# Designing a minibinder for a DUF3168 protein

The target is a DUF3168 domain-containing protein from Burkholderiales.

Target sequence: MSIQNQLFTLLSGGATLAGARIYPLTAPDGVVRPYITYQRIFSNSENVLSGSTNLFNTRMQIDMYALIYFDAISLAAQVDSLMSSWIVQNVSLLSRDFYEDAVKLFRVSVDYSIWH

Starting binder sequence: SKLLKKFKSKVKKKRRKLQRNHRVLNRLLLAYYKRELKAAKKSKNPKKEKKKAKKKYKRYKKAYKKFYKRAFKKAVKNLKKEYKKEKAQQ

This is the structural model for those sequences.
Amino acid sequence: MSIQNQLFTLLSGGATLAGARIYPLTAPDGVVRPYITYQRIFSNSENVLSGSTNLFNTRMQIDMYALIYFDAISLAAQVDSLMSSWIVQNVSLLSRDFYEDAVKLFRVSVDYSIWH
Amino acid sequence: SKLLKKFKSKVKKKRRKLQRNHRVLNRLLLAYYKRELKAAKKSKNPKKEKKKAKKKYKRYKKAYKKFYKRAFKKAVKNLKKEYKKEKAQQ
């Protein structure tokens, strides 16, 4: 199972404010808010002196979209709790807050480094 | 044994982390609720708007409690699997 599919399973099964509304890259038009999107920024393989390994480090961007800012922040806190409790090792790298004027949504964006 | 102590330590760490996050989110919810109550006092129908704010607060508080209870159960389940696997390798 790919790391993207594992992340989807974690987020969609987590009973957050977003429910099962977890989408790769972009969400469908008219999706109920709040929702989450995720995307891979990059993935690196980890090498050791004895050769290559099957260990990867993937940077994943997770975006929380909501009609009101409190919901975006609440969703981001729930996602942080799921990520910190996940058996897959990970750490948050940075967080950014936006207002997407074209769609009138708040967006909280968090990057995670994930080892798998 | 050392494995059992390691497992119990990991469970305690996960519990403390999740409890802290739950408390932080409840504090944010309360602050948001107080802001809605202030806005309701200045509205055209304060009684109706206060009732809406209280209903939303109760709904979110219940949802957060359910979320963190489920999150802890899932974290412990995963740690138990890890412990059993490591024990079987000894």
């Amino acid at each position: 199972m790919s790391i993207q599919n594992q992340l989807f399973t974690l987020l969609s099964g987590g009973a957050t404010l977003a429910g099962a509304r977890i989408y790769p890259l972009t969400a469908p038009d008219g999706v109920v808010r709040p929702y989450i999107t995720y995307q891979r920024i990059f993935s690196n393989s980890e090498n050791v002196l004895s050769g290559s390994t099957n260990l990867f480090n993937t940077r994943m961007q997770i975006d929380m979209y909501a009609l009101i800012y409190f919901d975006a922040i609440s969703l981001a806190a729930q996602v942080d709790s799921l990520m910190s409790s996940w058996i897959v090792q990970n750490v948050s790298l940075l967080s950014r807050d936006f207002y997407e004027d074209a769609v009138k949504l708040f967006r909280v964006s968090v990057d995670y480094s994930i080892w798998h | 044994s050392k494995l059992l102590k390691k497992f119990k330590s990991k469970v305690k760490k996960k519990r403390r982390k999740l409890q802290r996050n739950h408390r932080v989110l409840n504090r944010l919810l309360l602050a948001y609720y107080k802001r809605e109550l202030k806005a309701a006092k200045k509205s055209k129908n304060p009684k109706k708007e206060k009732k809406k704010a209280k209903k939303k607060y109760k709904r979110y508080k219940k949802a957060y409690k359910k979320f963190y209870k489920r999150a802890f159960k899932k974290a412990v389940k995963n740690l138990k699997k890890e412990y059993k696997k490591e024990k079987a390798q000894q």

All structures and binding outcomes here come from computation, and none has been measured.

## Around the target's Ser81 and Gly13

What happens if the binder's asparagine 21 goes to aspartate and lysine 61 to alanine? The pair is predicted to be very helpful, and this mutant becomes the baseline, the best design so far, on which the next is built. Asp21, on helix 1, keeps the hydrogen bond to the target's Ser81 but brings a like charge near its Asp80. Position 61, on helix 2, has no lasting target contact either way, and the binder's Lys17 loses its packing against Ser84. These contacts do not explain the gain, and neither substitution can take sole credit.

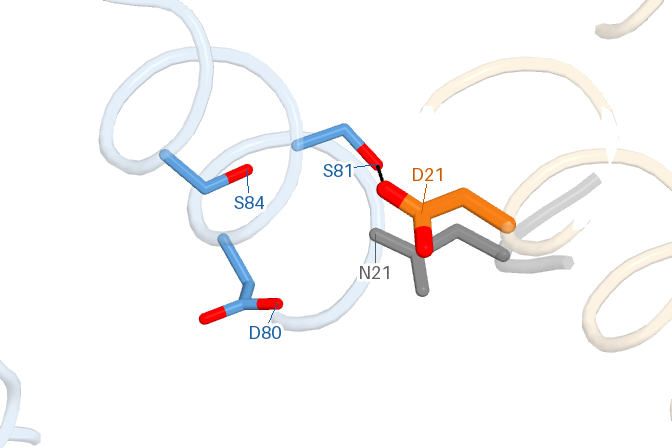
Asparagine 21 to aspartate near Asp80, Ser81 and Ser84, with the old side chain gray, the new one orange and target residues blue. These views use one predicted model apiece and draw its polar contacts as dashes; the text goes by what most predictions agree on, which may be fewer bonds.

How about phenylalanine 67 to aspartate with asparagine 78 to glutamine, both on helix 2? This is predicted to be very harmful, so the baseline stays. Phe67 lay against the target's Gly14, Thr16, Gln78, Ser81 and Leu82, while Asn78 only grazed its Ile87. The mutant cannot be placed reliably on the target. Burying a charge where the ring sat is the likelier cause.

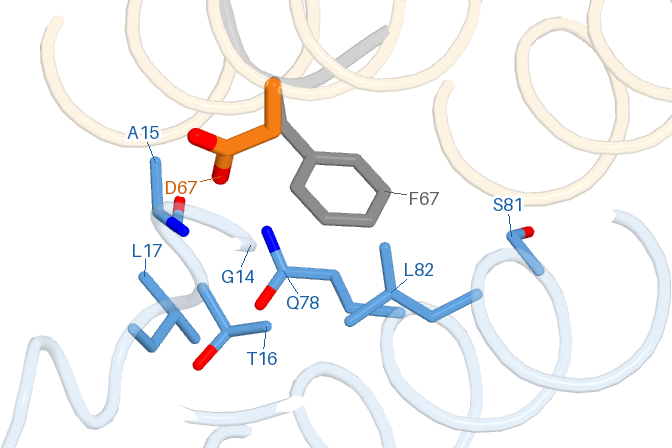
Phenylalanine 67 to aspartate, overlaid on the baseline pose near the target's Gly14, Thr16, Gln78, Ser81 and Leu82.

What if the binder's lysine 14 and arginine 70 both become glutamate? The double charge reversal is predicted to be very harmful. Lys14 hydrogen-bonded to the backbone of the target's Ser84, and Arg70 to that of Gly13 while touching Ala15. No dependable binding arrangement emerges, perhaps because glutamate cannot donate hydrogen bonds to backbone carbonyls.

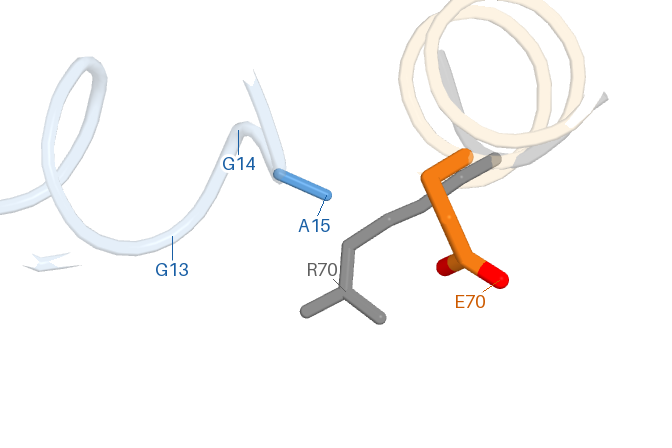
Arginine 70 to glutamate, overlaid on the baseline pose beside the target's Gly13, Gly14 and Ala15.

## Beside the target's Phe70

What does tyrosine 32 to histidine do on helix 1? It is predicted to be very harmful. Tyr32 rested against the target's Phe70, and with histidine the binder's position becomes uncertain. A smaller, more polar ring may cover that hydrophobic side chain less well.

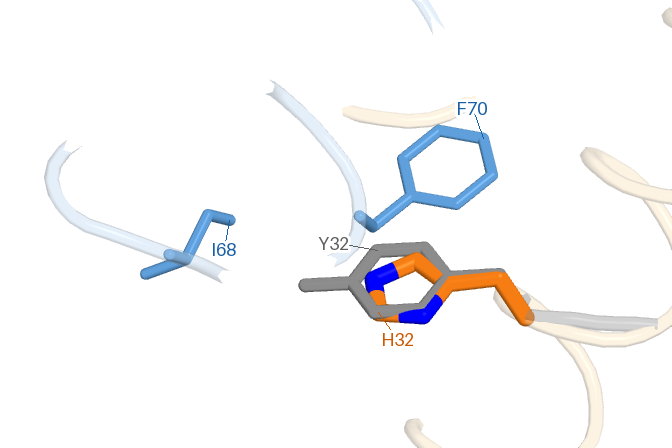
Tyrosine 32 to histidine, overlaid on the baseline pose beside the target's Ile68 and Phe70.

And tyrosine 64 to tryptophan with arginine 70 to lysine, on helix 2? Together they are predicted to be helpful, and both enter the baseline. Tyr64 hydrogen-bonded to the target's Ser74, whereas Trp64 nestles against its Leu17, Phe70, Ser74 and Gln78. Lys70 keeps the bond to Gly13's backbone but gives up Ala15. Elsewhere, the binder's Leu28 reaches Ile73 and its Tyr60 stops packing against Asp71. Broader burial at 64 plausibly helps, though the substitutions are not tested separately.

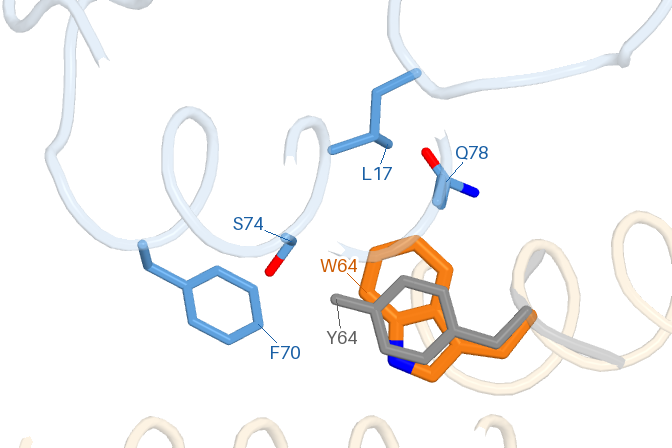
Tyrosine 64 to tryptophan among the target's Leu17, Phe70, Ser74 and Gln78.

## The patch between the target's Gly14 and Leu82

How does the binder respond to tyrosine 60 to methionine with phenylalanine 67 to tyrosine? The combination is predicted to be very harmful, and its placement is unreliable. Tyr60 touched the target's Leu17 and Phe70 and hydrogen-bonded to Asp71, a bond methionine cannot reproduce. The added hydroxyl at 67 might also crowd the patch. Either could be responsible.

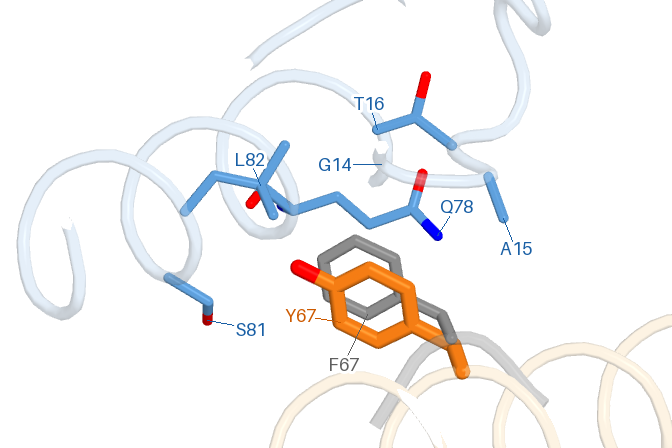
Phenylalanine 67 to tyrosine, overlaid on the baseline pose near the target's Gly14, Thr16, Gln78, Ser81 and Leu82.

What about tyrosine 32 to leucine with phenylalanine 67 to isoleucine? This mutant is predicted to be very harmful. Tyr32 covered the target's Ile68 and Phe70, and Phe67 filled the patch beside Leu82. With both rings gone, no convincing complex forms in the model, suggesting that hydrophobicity alone is insufficient at one or both sites.

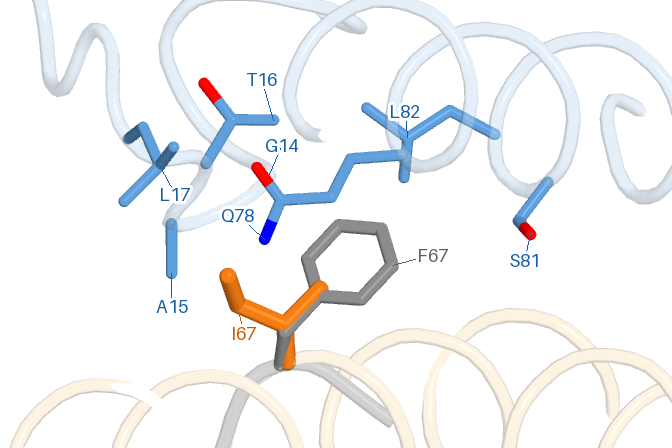
Phenylalanine 67 to isoleucine, overlaid on the baseline pose near the target's Gly14, Leu17, Gln78 and Leu82.

What does phenylalanine 67 to methionine do alone? Even this substitution is predicted to be very harmful, leaving the binding geometry unresolved. Methionine is nonpolar but slender and flexible, so it probably cannot match a rigid, flat ring spanning the target's Gly14, Gln78 and Leu82.

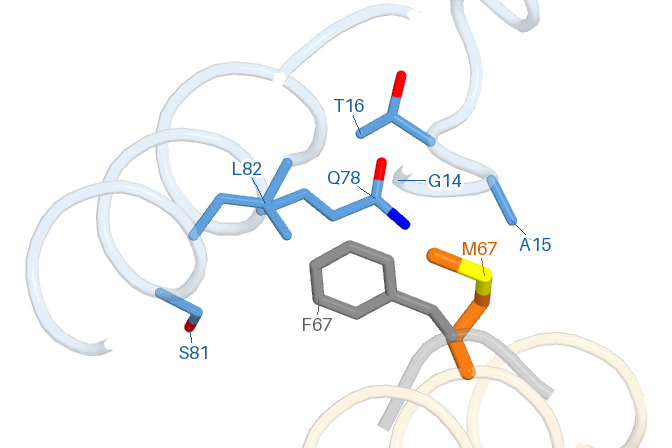
Phenylalanine 67 to methionine, overlaid on the baseline pose near the target's Gly14, Gln78 and Leu82.

And phenylalanine 67 to histidine? It is predicted to be very harmful. His67 still touches the target's Gln78 and Leu82, and it hydrogen-bonds to Ser81 and the backbone at Gly14 and Gln78. However, the Thr16 contact goes, the binder's Asp21 and Tyr68 lose their bonds to Ser81, and its Leu28 leaves Ile73. The new polar contacts apparently cannot repay the lost nonpolar fit and the disturbed neighbors.

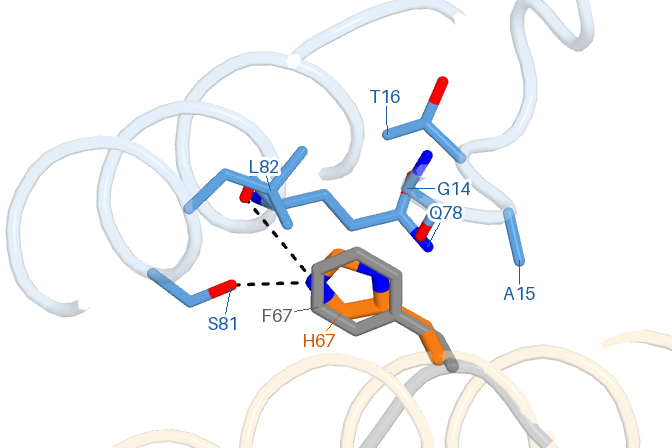
Phenylalanine 67 to histidine among the target's Gly14, Thr16, Gln78, Ser81 and Leu82.

What happens when leucine 28 to phenylalanine accompanies phenylalanine 67 to methionine? The result is predicted to be very harmful, with no trustworthy placement. Leu28, on helix 1, met the target's Phe70 and Ile73. Since Met67 alone already costs so much, we learn only that a ring at 28 does not rescue it.

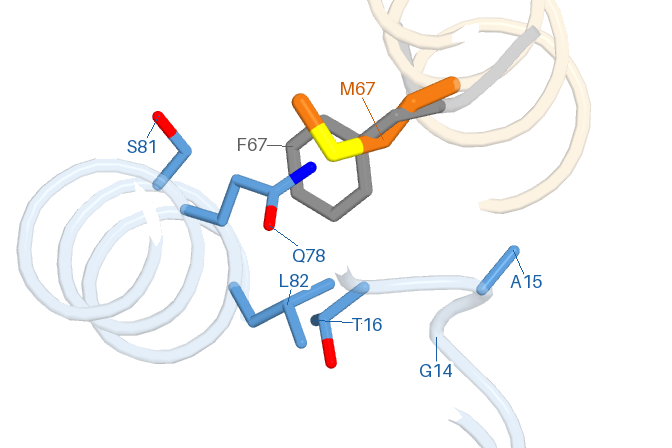
Phenylalanine 67 to methionine, overlaid on the baseline pose beside the target's Thr16, Ser81 and Leu82.

## Along the binder's helix 1

How do leucine 25 to isoleucine and tyrosine 32 to phenylalanine fare? They are predicted to be very harmful together, and the binder's placement is doubtful. Leu25 sat against the target's Ser74, and Tyr32 against its Ile68 and Phe70. One substitution moves a branch and the other removes a hydroxyl, but this mutant cannot separate their effects.

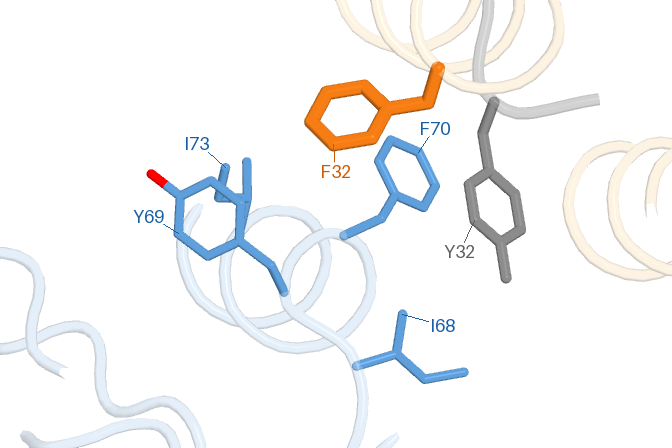
Tyrosine 32 to phenylalanine near the target's Ile68, Tyr69, Phe70 and Ile73.

What about aspartate 21 to glutamate? The extra methylene is predicted to be very harmful, and no clear binding mode remains. Asp21 hydrogen-bonded to the target's Ser81, as the equally short asparagine did. A longer side chain may misalign that bond or push its charge closer to the target's Asp80.

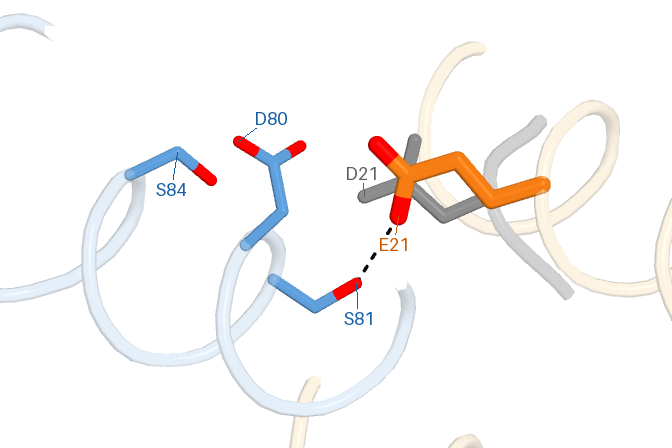
Aspartate 21 to glutamate near the target's Asp80, Ser81 and Ser84.

What follows from lysine 17 to leucine with leucine 18 to methionine? This pair is predicted to be very harmful, with the complex poorly defined. Lys17 only brushed the target's Asp80 and Ser84, and Leu18 its Ser81 and Ser85. Such light contacts do not explain the loss, although removing a positive charge near Asp80 might contribute.

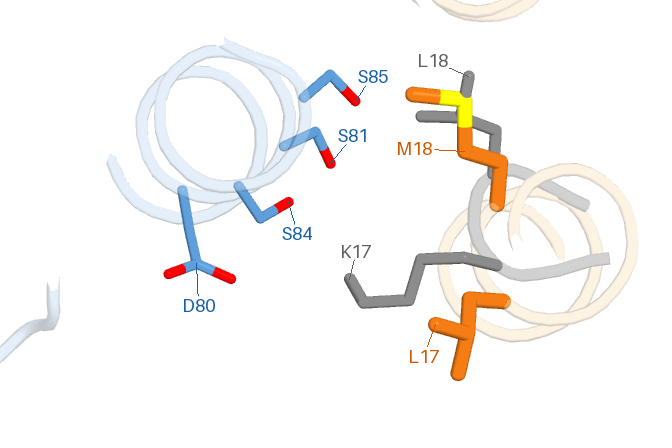
Lysine 17 to leucine and leucine 18 to methionine near the target's Asp80, Ser81, Ser84 and Ser85.

How does tyrosine 32 to isoleucine compare? It is predicted to be very harmful. Ile32 still reaches the target's Phe70 but loses Ile68. The binder's Leu25 gains contact with Ala77, and its Asn78 with Ile87, evidently without compensating. Together with the histidine result, this suggests that the site prefers tyrosine's size and reach.

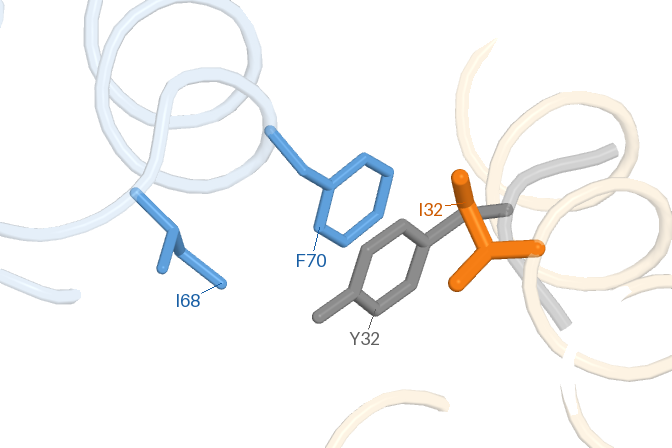
Tyrosine 32 to isoleucine beside the target's Ile68 and Phe70.

What does leucine 25 to isoleucine do by itself? It is predicted to be very harmful, and the binder finds no reliable position. Isoleucine branches closer to the backbone, which may spoil the fit against the target's Ser74 or strain the helix. This substitution could account for the earlier loss with Phe32, leaving that ring's own effect unknown.

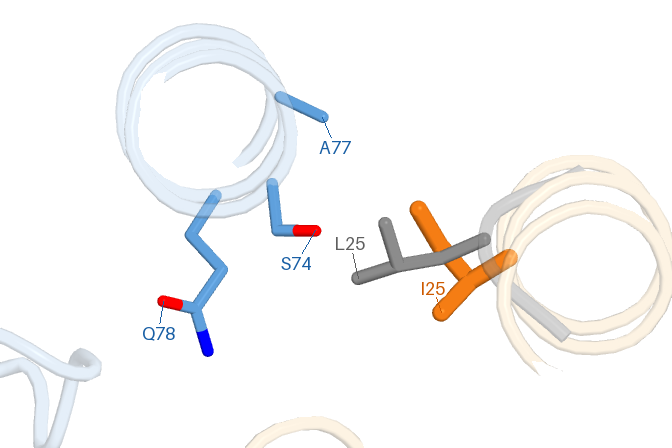
Leucine 25 to isoleucine, overlaid on the baseline pose near the target's Ser74, Ala77 and Gln78.

## Along the binder's helix 2

What if phenylalanine 67 to histidine is combined with asparagine 78 to glutamine? The mutant is predicted to be very harmful, and its arrangement on the target is uncertain. Asn78 had only a glancing contact with the target's Ile87, and lengthening it does not offset the damage already seen with His67 alone.

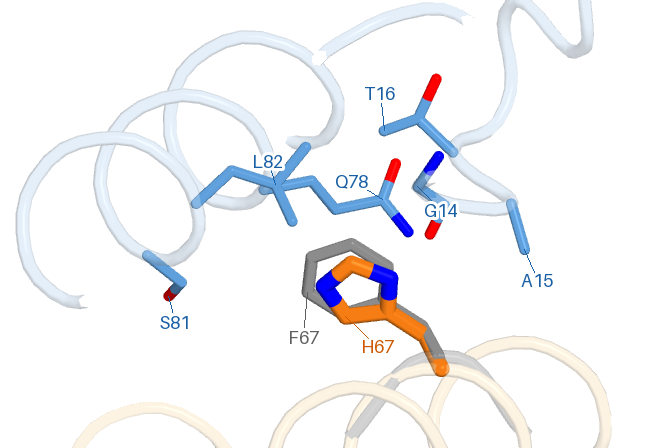
Phenylalanine 67 to histidine, overlaid on the baseline pose near the target's Gly14, Gln78, Ser81 and Leu82.

And tryptophan 64 to phenylalanine? This substitution is predicted to be helpful and joins the baseline. Phe64 touches the same target residues, Leu17, Phe70, Ser74 and Gln78, so the contacts alone do not explain the gain. A compact ring without tyrosine's hydroxyl or tryptophan's bulk may simply fit more comfortably.

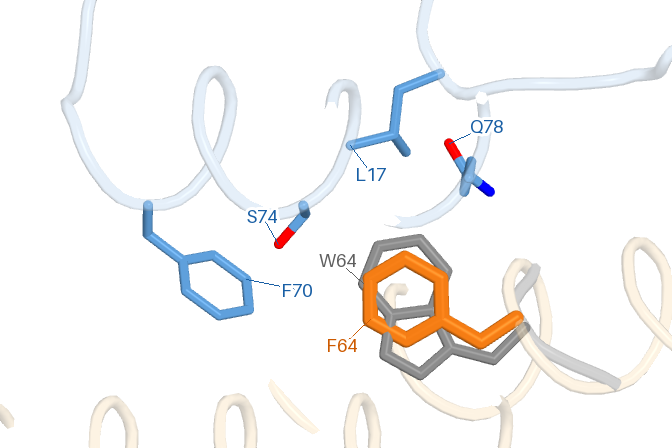
Tryptophan 64 to phenylalanine among the target's Leu17, Phe70, Ser74 and Gln78.

## The whole interface

The best design carries Asp21, Ala61, Phe64 and Lys70. It is predicted to be a large improvement on the start, with a confidently modelled interface.

Final binder sequence: SKLLKKFKSKVKKKRRKLQRDHRVLNRLLLAYYKRELKAAKKSKNPKKEKKKAKKKYKRYAKAFKKFYKKAFKKAVKNLKKEYKKEKAQQ

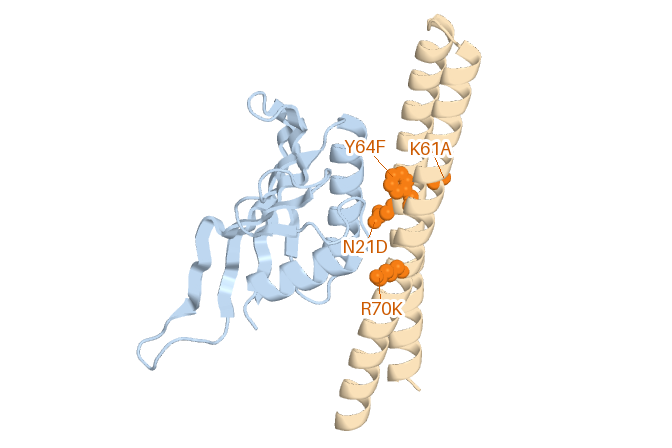
The final complex, with the target pale blue, the binder pale orange and side chains that differ from the start as orange spheres.

The predictions favor an aromatic face on helix 2. They want phenylalanine at 67, between the target's Gly14 and Leu82, and at 64, against its Leu17 and Phe70. The binder's Tyr60, Tyr32 and Leu29 also gather around that Phe70, while Leu25 meets the target's Ser74.

Around this core, the modelled interface uses hydrogen bonds from the binder's short Asp21 and its Tyr68 to Ser81, from Tyr60 to Asp71, from Lys17 to Ser84, and from Lys70 to the backbone of Gly13.

The predictions argue against replacing Phe67, putting histidine or isoleucine at 32, using isoleucine at 25, or lengthening Asp21. Acids at 14 and 70 and the swaps at 17 and 18 are also disfavored, though tested only as pairs. At this site, shape appears to matter so much that even a chemically similar side chain can be costly.